# Fitting an antibody to the greasy and charged face of HPr

How does a binder cover oily side chains without burying their charged neighbors unpaired? That is the problem posed by an HPr family phosphocarrier protein from Ruminococcus sp., where a hydrophobic helical patch lies among lysines and asparagines. Every structure and binding outcome here is computed, and none is measured.

The target sequence: MVSKKVTLVNAQGFHMRPADDFVNAVKKFPCKVTMMHNGKSVNLMNKMFIIASAIKCGQEVEIICDGPEEEAALAELTGMIENGFGE

The starting antibody Fv: VH: QVQLVQSGAEVKKPGSSVKVSCKASGGTFRYSIISWVRQAPGQGLEWMGGIVPHFGFANYAQKFQGRVTITADESTSTAYMELSSLRSEDTAVYYCARIETEEVGGGFHVSYKLDIWGQGTTVTVSS VL: QSALTQPASVSASPGQSITISCTGTSSNNIYRSPVSWYQQHPGKAPKLLIFDDNKRPSGVSHRFSGSKSGNTASLTISGLQAEDEADYYCASLDDNDNDVFGTGTKVTVL

Predicted structure:
Amino acid sequence: MVSKKVTLVNAQGFHMRPADDFVNAVKKFPCKVTMMHNGKSVNLMNKMFIIASAIKCGQEVEIICDGPEEEAALAELTGMIENGFGE
Amino acid sequence: QVQLVQSGAEVKKPGSSVKVSCKASGGTFRYSIISWVRQAPGQGLEWMGGIVPHFGFANYAQKFQGRVTITADESTSTAYMELSSLRSEDTAVYYCARIETEEVGGGFHVSYKLDIWGQGTTVTVSS
Amino acid sequence: QSALTQPASVSASPGQSITISCTGTSSNNIYRSPVSWYQQHPGKAPKLLIFDDNKRPSGVSHRFSGSKSGNTASLTISGLQAEDEADYYCASLDDNDNDVFGTGTKVTVL
Repeated sequence: MVSKKVTLVNAQGFHMRPADDFVNAVKKFPCKVTMMHNGKSVNLMNKMFIIASAIKCGQEVEIICDGPEEEAALAELTGMIENGFGE
Repeated sequence: QVQLVQSGAEVKKPGSSVKVSCKASGGTFRYSIISWVRQAPGQGLEWMGGIVPHFGFANYAQKFQGRVTITADESTSTAYMELSSLRSEDTAVYYCARIETEEVGGGFHVSYKLDIWGQGTTVTVSS
Repeated sequence: QSALTQPASVSASPGQSITISCTGTSSNNIYRSPVSWYQQHPGKAPKLLIFDDNKRPSGVSHRFSGSKSGNTASLTISGLQAEDEADYYCASLDDNDNDVFGTGTKVTVL
């Protein structure tokens, strides 16, 4: 199990396209992926739930990967957030 | 105290469109998820799509992609579902339902539950 | 559309317990997705009974309990009563960002 805390840097945060990109990236990996925001888990199985969480620029999340390919998953998923989803 | 009130029953001809409204009262509309679920006579529940009203982001079941449009108006706390190119198999009761969000530290927590349902709107498609 | 699989019907006498299964598929597996359960009486809108696999909202009888093991969720109704005669649906999220309902189970109280 590996984890990393990262801060959203894109101006609109986890809006429509970042949420879609993140969900699709999570689905590529065989490990369990958990995202924590303010002490509560965010459902990563549906982009509507990520969008409805309204996580904004400047807010911190923790990405937790547990299982096969956990280090590759953590690197890719946190990299997406740290790079602001190319925005 | 939280309610979803839907528009009245509709009778439609094949090939036409129907637009059902869902007005929310007594709760937060902006950051909720409003889902649309239909039930044909004698059949089970079928999810059609949903919307986050504040972002105007709608997601649709693949079966209905291209025929369904879900919108929301925050000023009236009303969601809408429009189904086009109606067929007899679209005869059903159409429900709206809400997934309530909980405010936590500048964001929201969402649990998967449809805790409040509208009363349903019967749409009959007959030739 | 892929639905979660439920038995078509279950029947028992008053006071007995019943369990309704809800099984995902390979494309609609539920082991990582939250499951909710709904009761529907004839002519009425569905009513939430269980969310997040096993949580009961305020005002729902403790006779209703939920569980999940692997790709199968279960709703248990203990101390069966006449008013429990209804249709029951599970619901979850599929791998395509859709909500998905189960096929439904009619409960008959004998």

Numbering runs sequentially along each chain. Antibody residues carry a VH or VL label, and unlabeled residues belong to the target. Each mutant is built on, and compared with, the best design so far: the incumbent.

## The helical patch and its borders

Combining VH Y31S and F57Y with VL L93N and D99V leaves predicted affinity about the same. VH Tyr57 covers Met16, Lys47, Met48 and Ile51 just as phenylalanine does. The smaller VH Ser31 lets go of Ala54, and VL Asn93 of Phe49, at no apparent net cost.

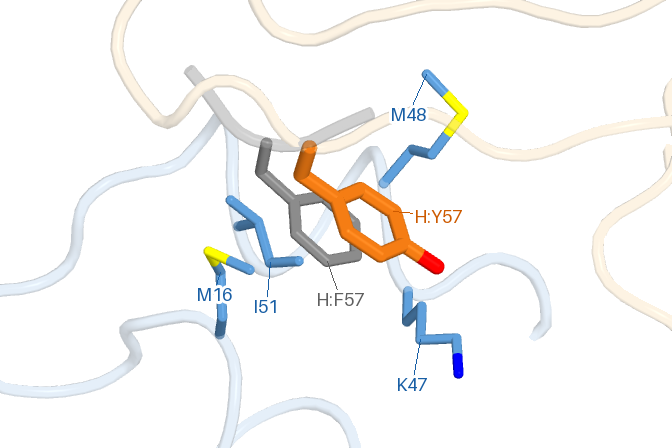
VH F57Y beside Met16, Lys47, Met48 and Ile51, with the old side chain gray, the new one orange and target residues blue. In every panel, a dashed line is a polar contact in that particular model; the text goes by what most predictions agree on, which may be fewer bonds.

VH I99L and F108M with VL D97E are expected to hurt. VH Leu99 still meets Phe49, but VH Met108 loses Ala54. The longer VL Glu97 keeps the salt bridge to Lys27 and adds one to Lys47, yet it also approaches Asp20, where repulsion may offset the benefit.

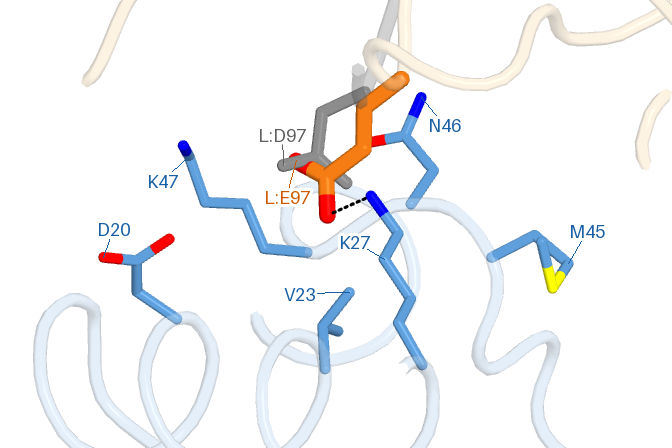
VL D97E among Asp20, Lys27, Asn46 and Lys47.

VH F55D and H109S plus VL L93W bring a predicted gain and become the incumbent. Where leucine touches Asn46 and Phe49, the broad ring of VL Trp93 also reaches Asn43 and Met45, hydrogen-bonding to the Met45 backbone. VH Asp55 stays against Ile51, VH Ser109 gives up histidine's contacts with Lys40 and Ser41, and VH His54 gains a hydrogen bond to the Ile51 backbone. No one substitution can take the credit.

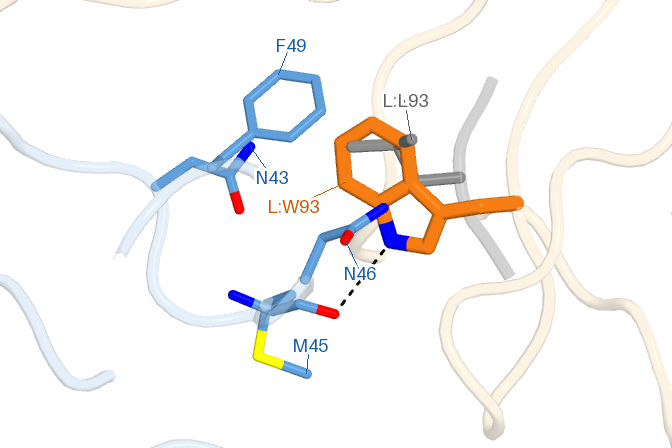
VL L93W with Asn43, Met45, Asn46 and Phe49.

Pairing VH I51V with the reversion VL W93L is expected to make little difference, so the incumbent stays. VH position 51 only grazes Met48 either way. VL Leu93 retains just Phe49, while VL Asp97 recovers a backbone hydrogen bond to Asn46. Tryptophan's wider reach therefore seems dispensable here.

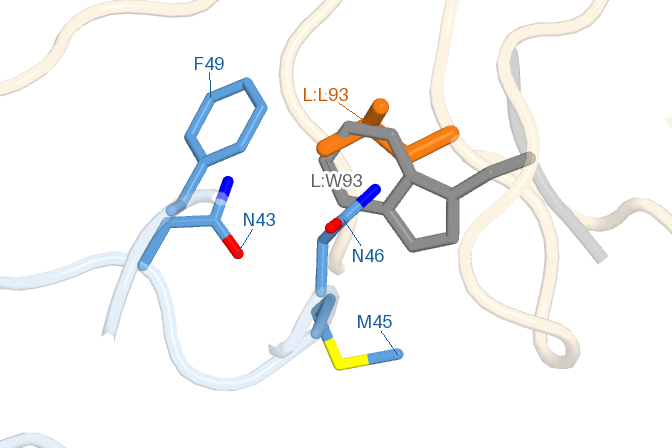
VL W93L near Asn43, Met45, Asn46 and Phe49.

For VH V52M with H54N, the predicted effect is negative. VH Met52 touches Met48, Ile51 and Ala52, as valine does, so its extra length finds no new partner. VH Asn54 loses the hydrogen bond to the Ile51 backbone and only brushes Ala54, a plausible source of the decline.

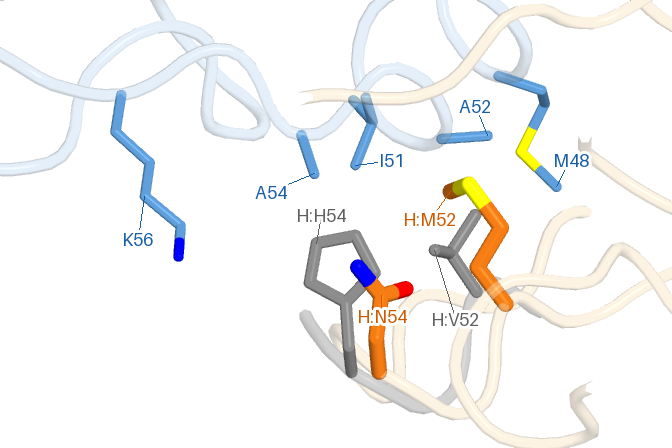
VH V52M and H54N facing Met48, Ile51, Ala52 and Ala54.

A large predicted loss follows VH I33M, D55W and G107Q. The mutant cannot be placed reliably on the target, so its contacts are unknown. In the incumbent, VH Ile33 sits against Met48, Phe49 and Ala52, VH Asp55 adjoins Ile51, and VH Gly107 skims Ser53 and Ala54. Longer or bulkier side chains may crowd these spots.

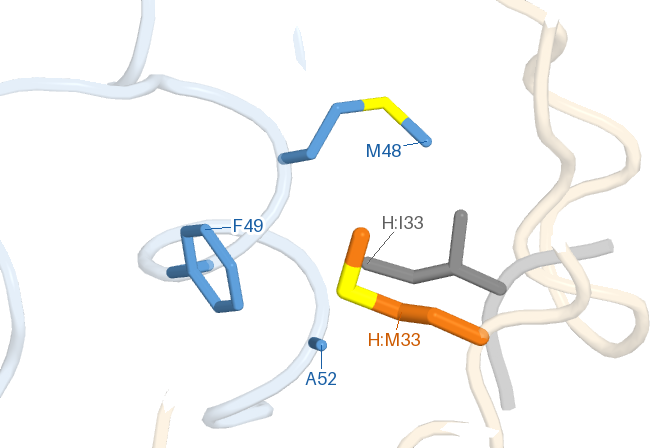
VH I33M by Met48, Phe49 and Ala52.

VH D55L with VL R32K and W93Y is expected to reduce affinity. VL Lys32 adds hydrogen bonds to the Val26 and Phe29 backbones, and VH Leu55 still meets Ile51. However, VL Tyr93 loses Met45, VH Val52 and His54 lose their links to Ile51, and VH Tyr31 leaves Ala54. The new bonds may not repay that looser grip.

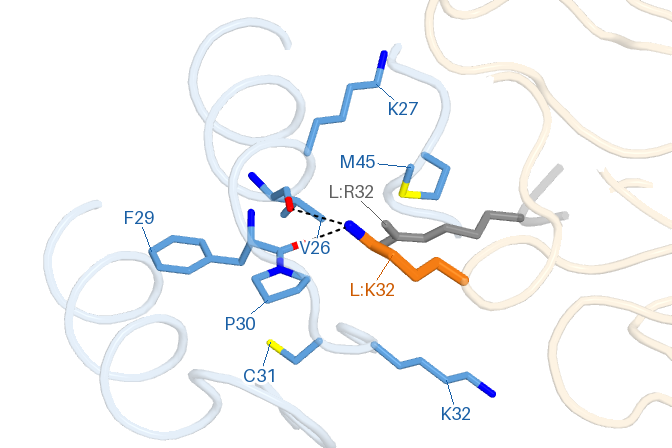
VL R32K near Val26, Phe29 and Met45.

## The polar rim and the heavy-chain loops

The predicted effect of VH F57D, G107R, Y112E and D115E is positive, making this mutant the incumbent. VH Arg107 lies along Asn38, and VH Glu112 keeps tyrosine's contact with Phe49 while hydrogen-bonding to Asn43. VH Asp55 gains a bond to the Met16 backbone. VH Asp57 retains only Met16 of phenylalanine's partners, and VH Glu115 makes no lasting contact. Polar pairing at the rim may outweigh the hydrophobic cover surrendered.

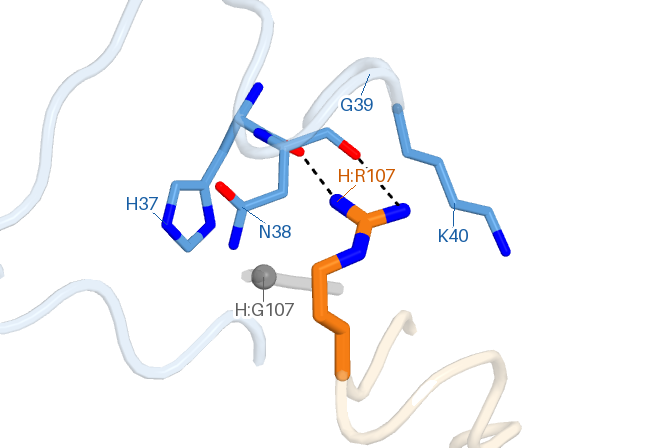
VH G107R beside Asn38 and Lys40, with the old binder laid onto the new pose.

With VH F108V and VL D95E, predicted affinity holds roughly level, and neither substitution is kept. VH Phe108 only skims Ser53 in this incumbent, so valine has little to lose. VL Glu95 drops a backbone hydrogen bond to Lys27, which appears expendable.

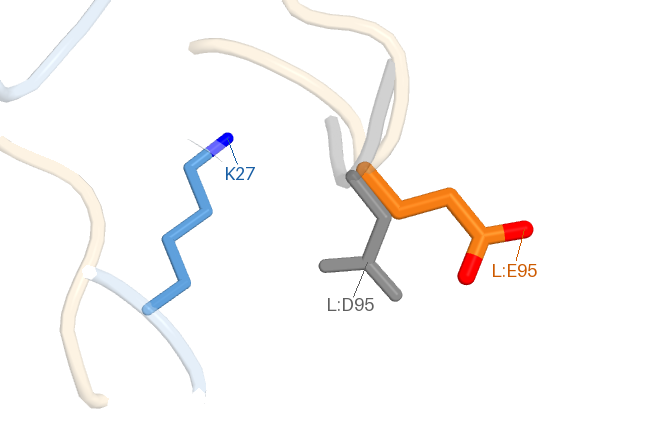
VL D95E next to Lys27.

VH I33L alongside VL P34Q and D95E gives a predicted loss. VL Gln34 gains a hydrogen bond to Asn43, and VL Glu95 this time preserves the bond to Lys27. But VH Leu33 holds only Met48, releasing Phe49 and Ala52. Leucine and isoleucine are equally large, so the position of the branch may matter here.

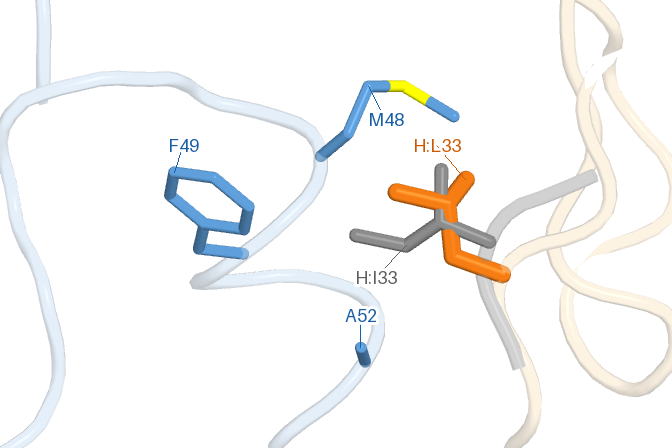
VH I33L with Met48, Phe49 and Ala52.

VH V104Q and R107Y together with VL N96Y and D97Y are expected to hurt badly. No trustworthy complex emerges. VH Val104 and VL Asn96 have little target contact to lose, whereas VH Arg107 meets Asn38 and VL Asp97 pairs with Lys27. Tyrosine cannot form that salt bridge, though the cause remains uncertain.

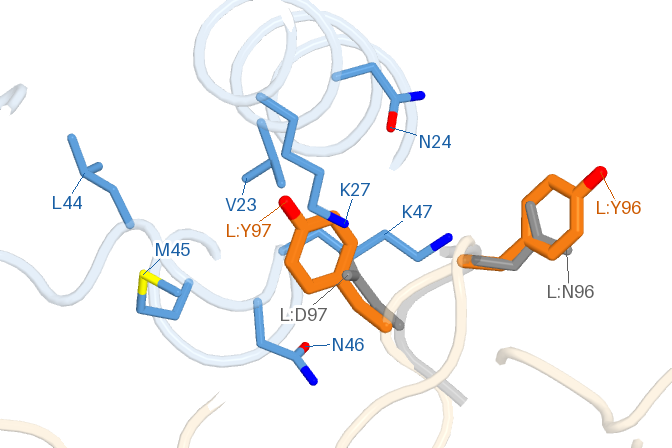
VL D97Y and N96Y near Lys27, Asn46 and Lys47, with the mutant laid onto the earlier pose.

For VH Y31W, D55Y and R107G with VL D97N, the predicted effect is strongly negative. The antibody shifts on the target. VH Trp31 still touches Ala54, but VH Tyr55 loses His15 and the Met16 backbone bond, and VH Gly107 leaves Asn38. VL Asn97 trades the Lys27 salt bridge for a neutral hydrogen bond, suggesting that charge counts as well as shape.

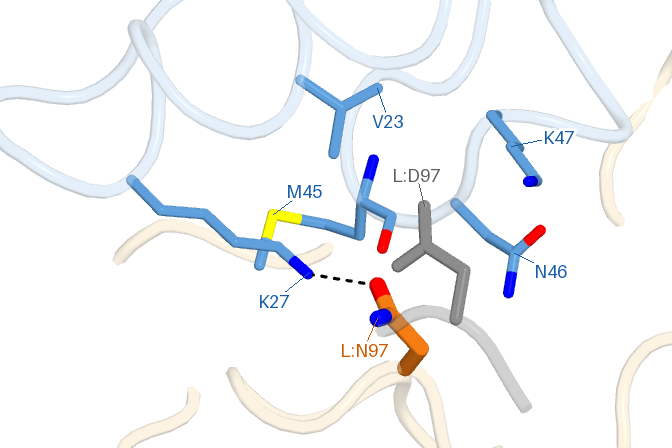
VL D97N beside Lys27 and Asn46.

## The lysines and the neighboring hydrophobic core

VH K113E with VL D99H is expected to enhance affinity, and the pair joins the incumbent. VH Lys113 has no stable partner, whereas glutamate forms a salt bridge with Lys40. VL position 99 stays clear of the target. The pose also shifts, returning VH Val52 and Asn59 to Met48 and relieving VL Asp97 of its closeness to Asp20. Charge reversal is the likelier driver, although it is not tested alone.

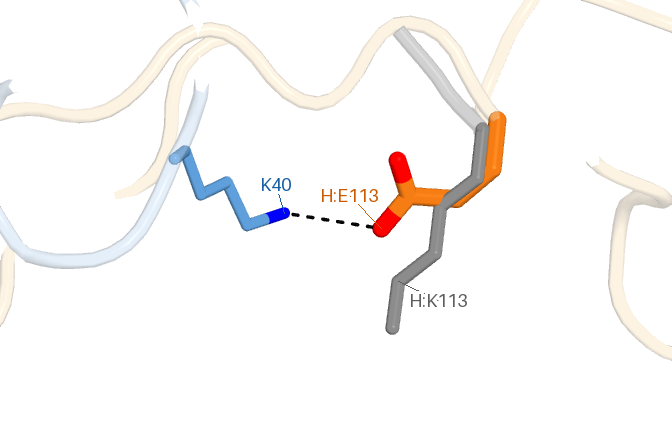
VH K113E and Lys40, with the old binder laid onto the new pose.

Combining VH I33F, V52F and F108V with VL D52E produces a steep predicted loss. Without a dependable pose, only the old contacts offer clues. VH Ile33 and Val52 share Met48 and Ala52, where neighboring aromatic rings could collide. The substitutions may also disturb VH Phe108, now against Ser53 and Ala54, and the hydrogen bond from VL Asp52 to Ser41.

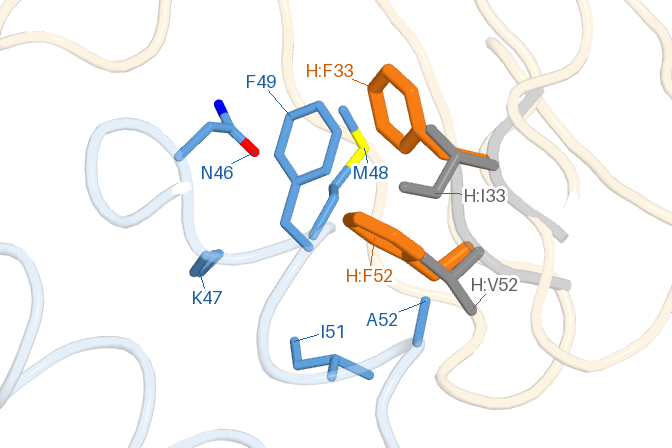
VH V52F and I33F near Met48, Phe49, Ile51 and Ala52, with the mutant laid onto the earlier pose.

VH I33F, E102K and E113Q plus VL D97G are expected to reduce affinity sharply. VH Phe33 keeps Met48 and Phe49 but misses Ala52. VH Gln113 and VL Gly97 forfeit the salt bridges to Lys40 and Lys27, while VH Lys102 replaces an acid near Lys40 and finds no partner. Stripping negative charge from beside these lysines probably contributes.

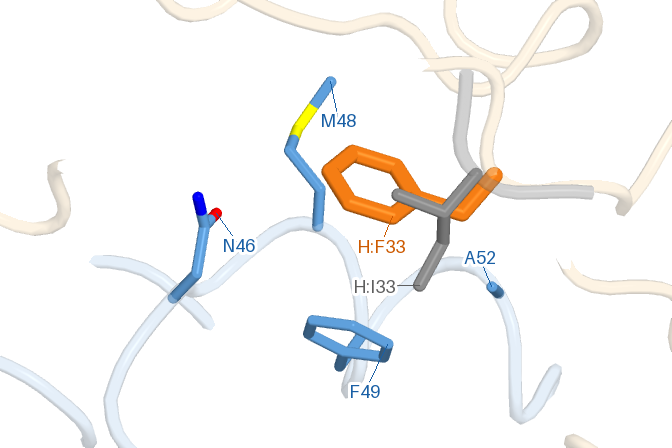
VH I33F against Met48, Phe49 and Ala52.

A large predicted loss accompanies VH G50P and E112D with VL R32K and D97Y. VH Pro50 gains contact with Met48, but the shorter VH Asp112 no longer reaches Phe49. VL Lys32 bonds only to the Phe29 backbone, where arginine also engages Val26 and Lys27. VL Tyr97 rests against Lys27 and Met45 without the salt bridge, so this edge seems less firmly held.

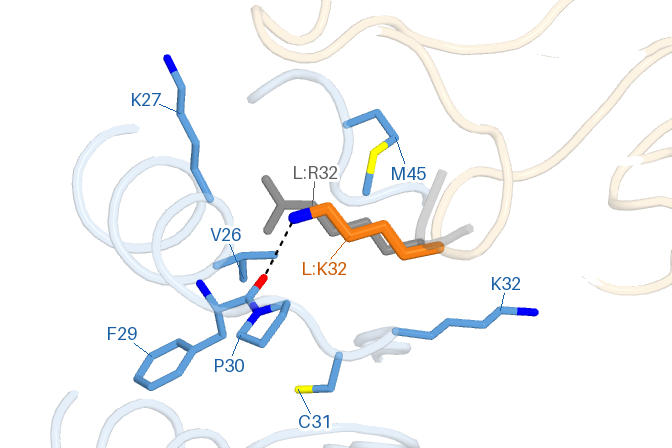
VL R32K among Val26, Lys27, Phe29, Cys31 and Lys32.

## What this target wants

The best design carries VH F55D, F57D, G107R, H109S, Y112E, K113E and D115E, with VL L93W and D99H. It is predicted to bind far better than the start, with a confidently modelled interface.

Its sequence: VH: QVQLVQSGAEVKKPGSSVKVSCKASGGTFRYSIISWVRQAPGQGLEWMGGIVPHDGDANYAQKFQGRVTITADESTSTAYMELSSLRSEDTAVYYCARIETEEVGGRFSVSEELEIWGQGTTVTVSS VL: QSALTQPASVSASPGQSITISCTGTSSNNIYRSPVSWYQQHPGKAPKLLIFDDNKRPSGVSHRFSGSKSGNTASLTISGLQAEDEADYYCASWDDNDNHVFGTGTKVTVL

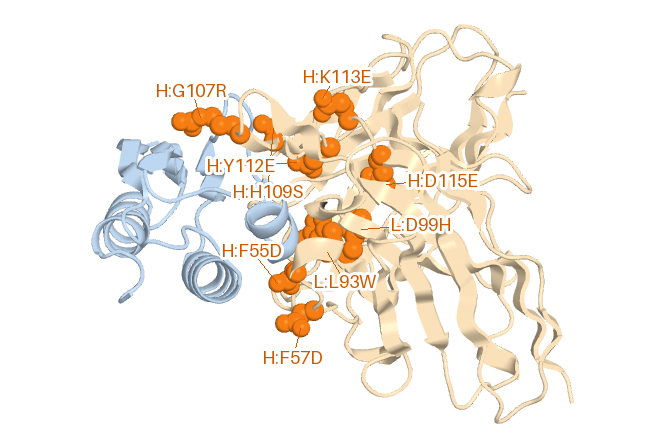
The final complex, with the target pale blue, the binder pale orange and side chains that differ from the start as orange spheres.

Over Met48, Phe49, Ile51 and Ala52, the predictions favor compact, branched hydrophobic side chains, especially VH Ile33 and Val52, supported by VH Ile99 and Val110. VL Trp93 covers Met45 and Phe49, although leucine appears tolerable there.

Around that core, they favor well-placed polar groups: VL Asp97 opposite Lys27, VH Glu113 opposite Lys40, VH Asp55 and Asp57 by Met16, and VH Arg107 along Asn38. VL Arg32 supplies hydrogen bonds to the backbone around Val26 to Phe29.

The things to avoid are reshaping VH Ile33 or Val52, returning a hydrophobic residue to VH position 55, and lengthening or neutralizing VL Asp97. Every mutant that does so is predicted to fare worse, though each carries other substitutions that may share the blame.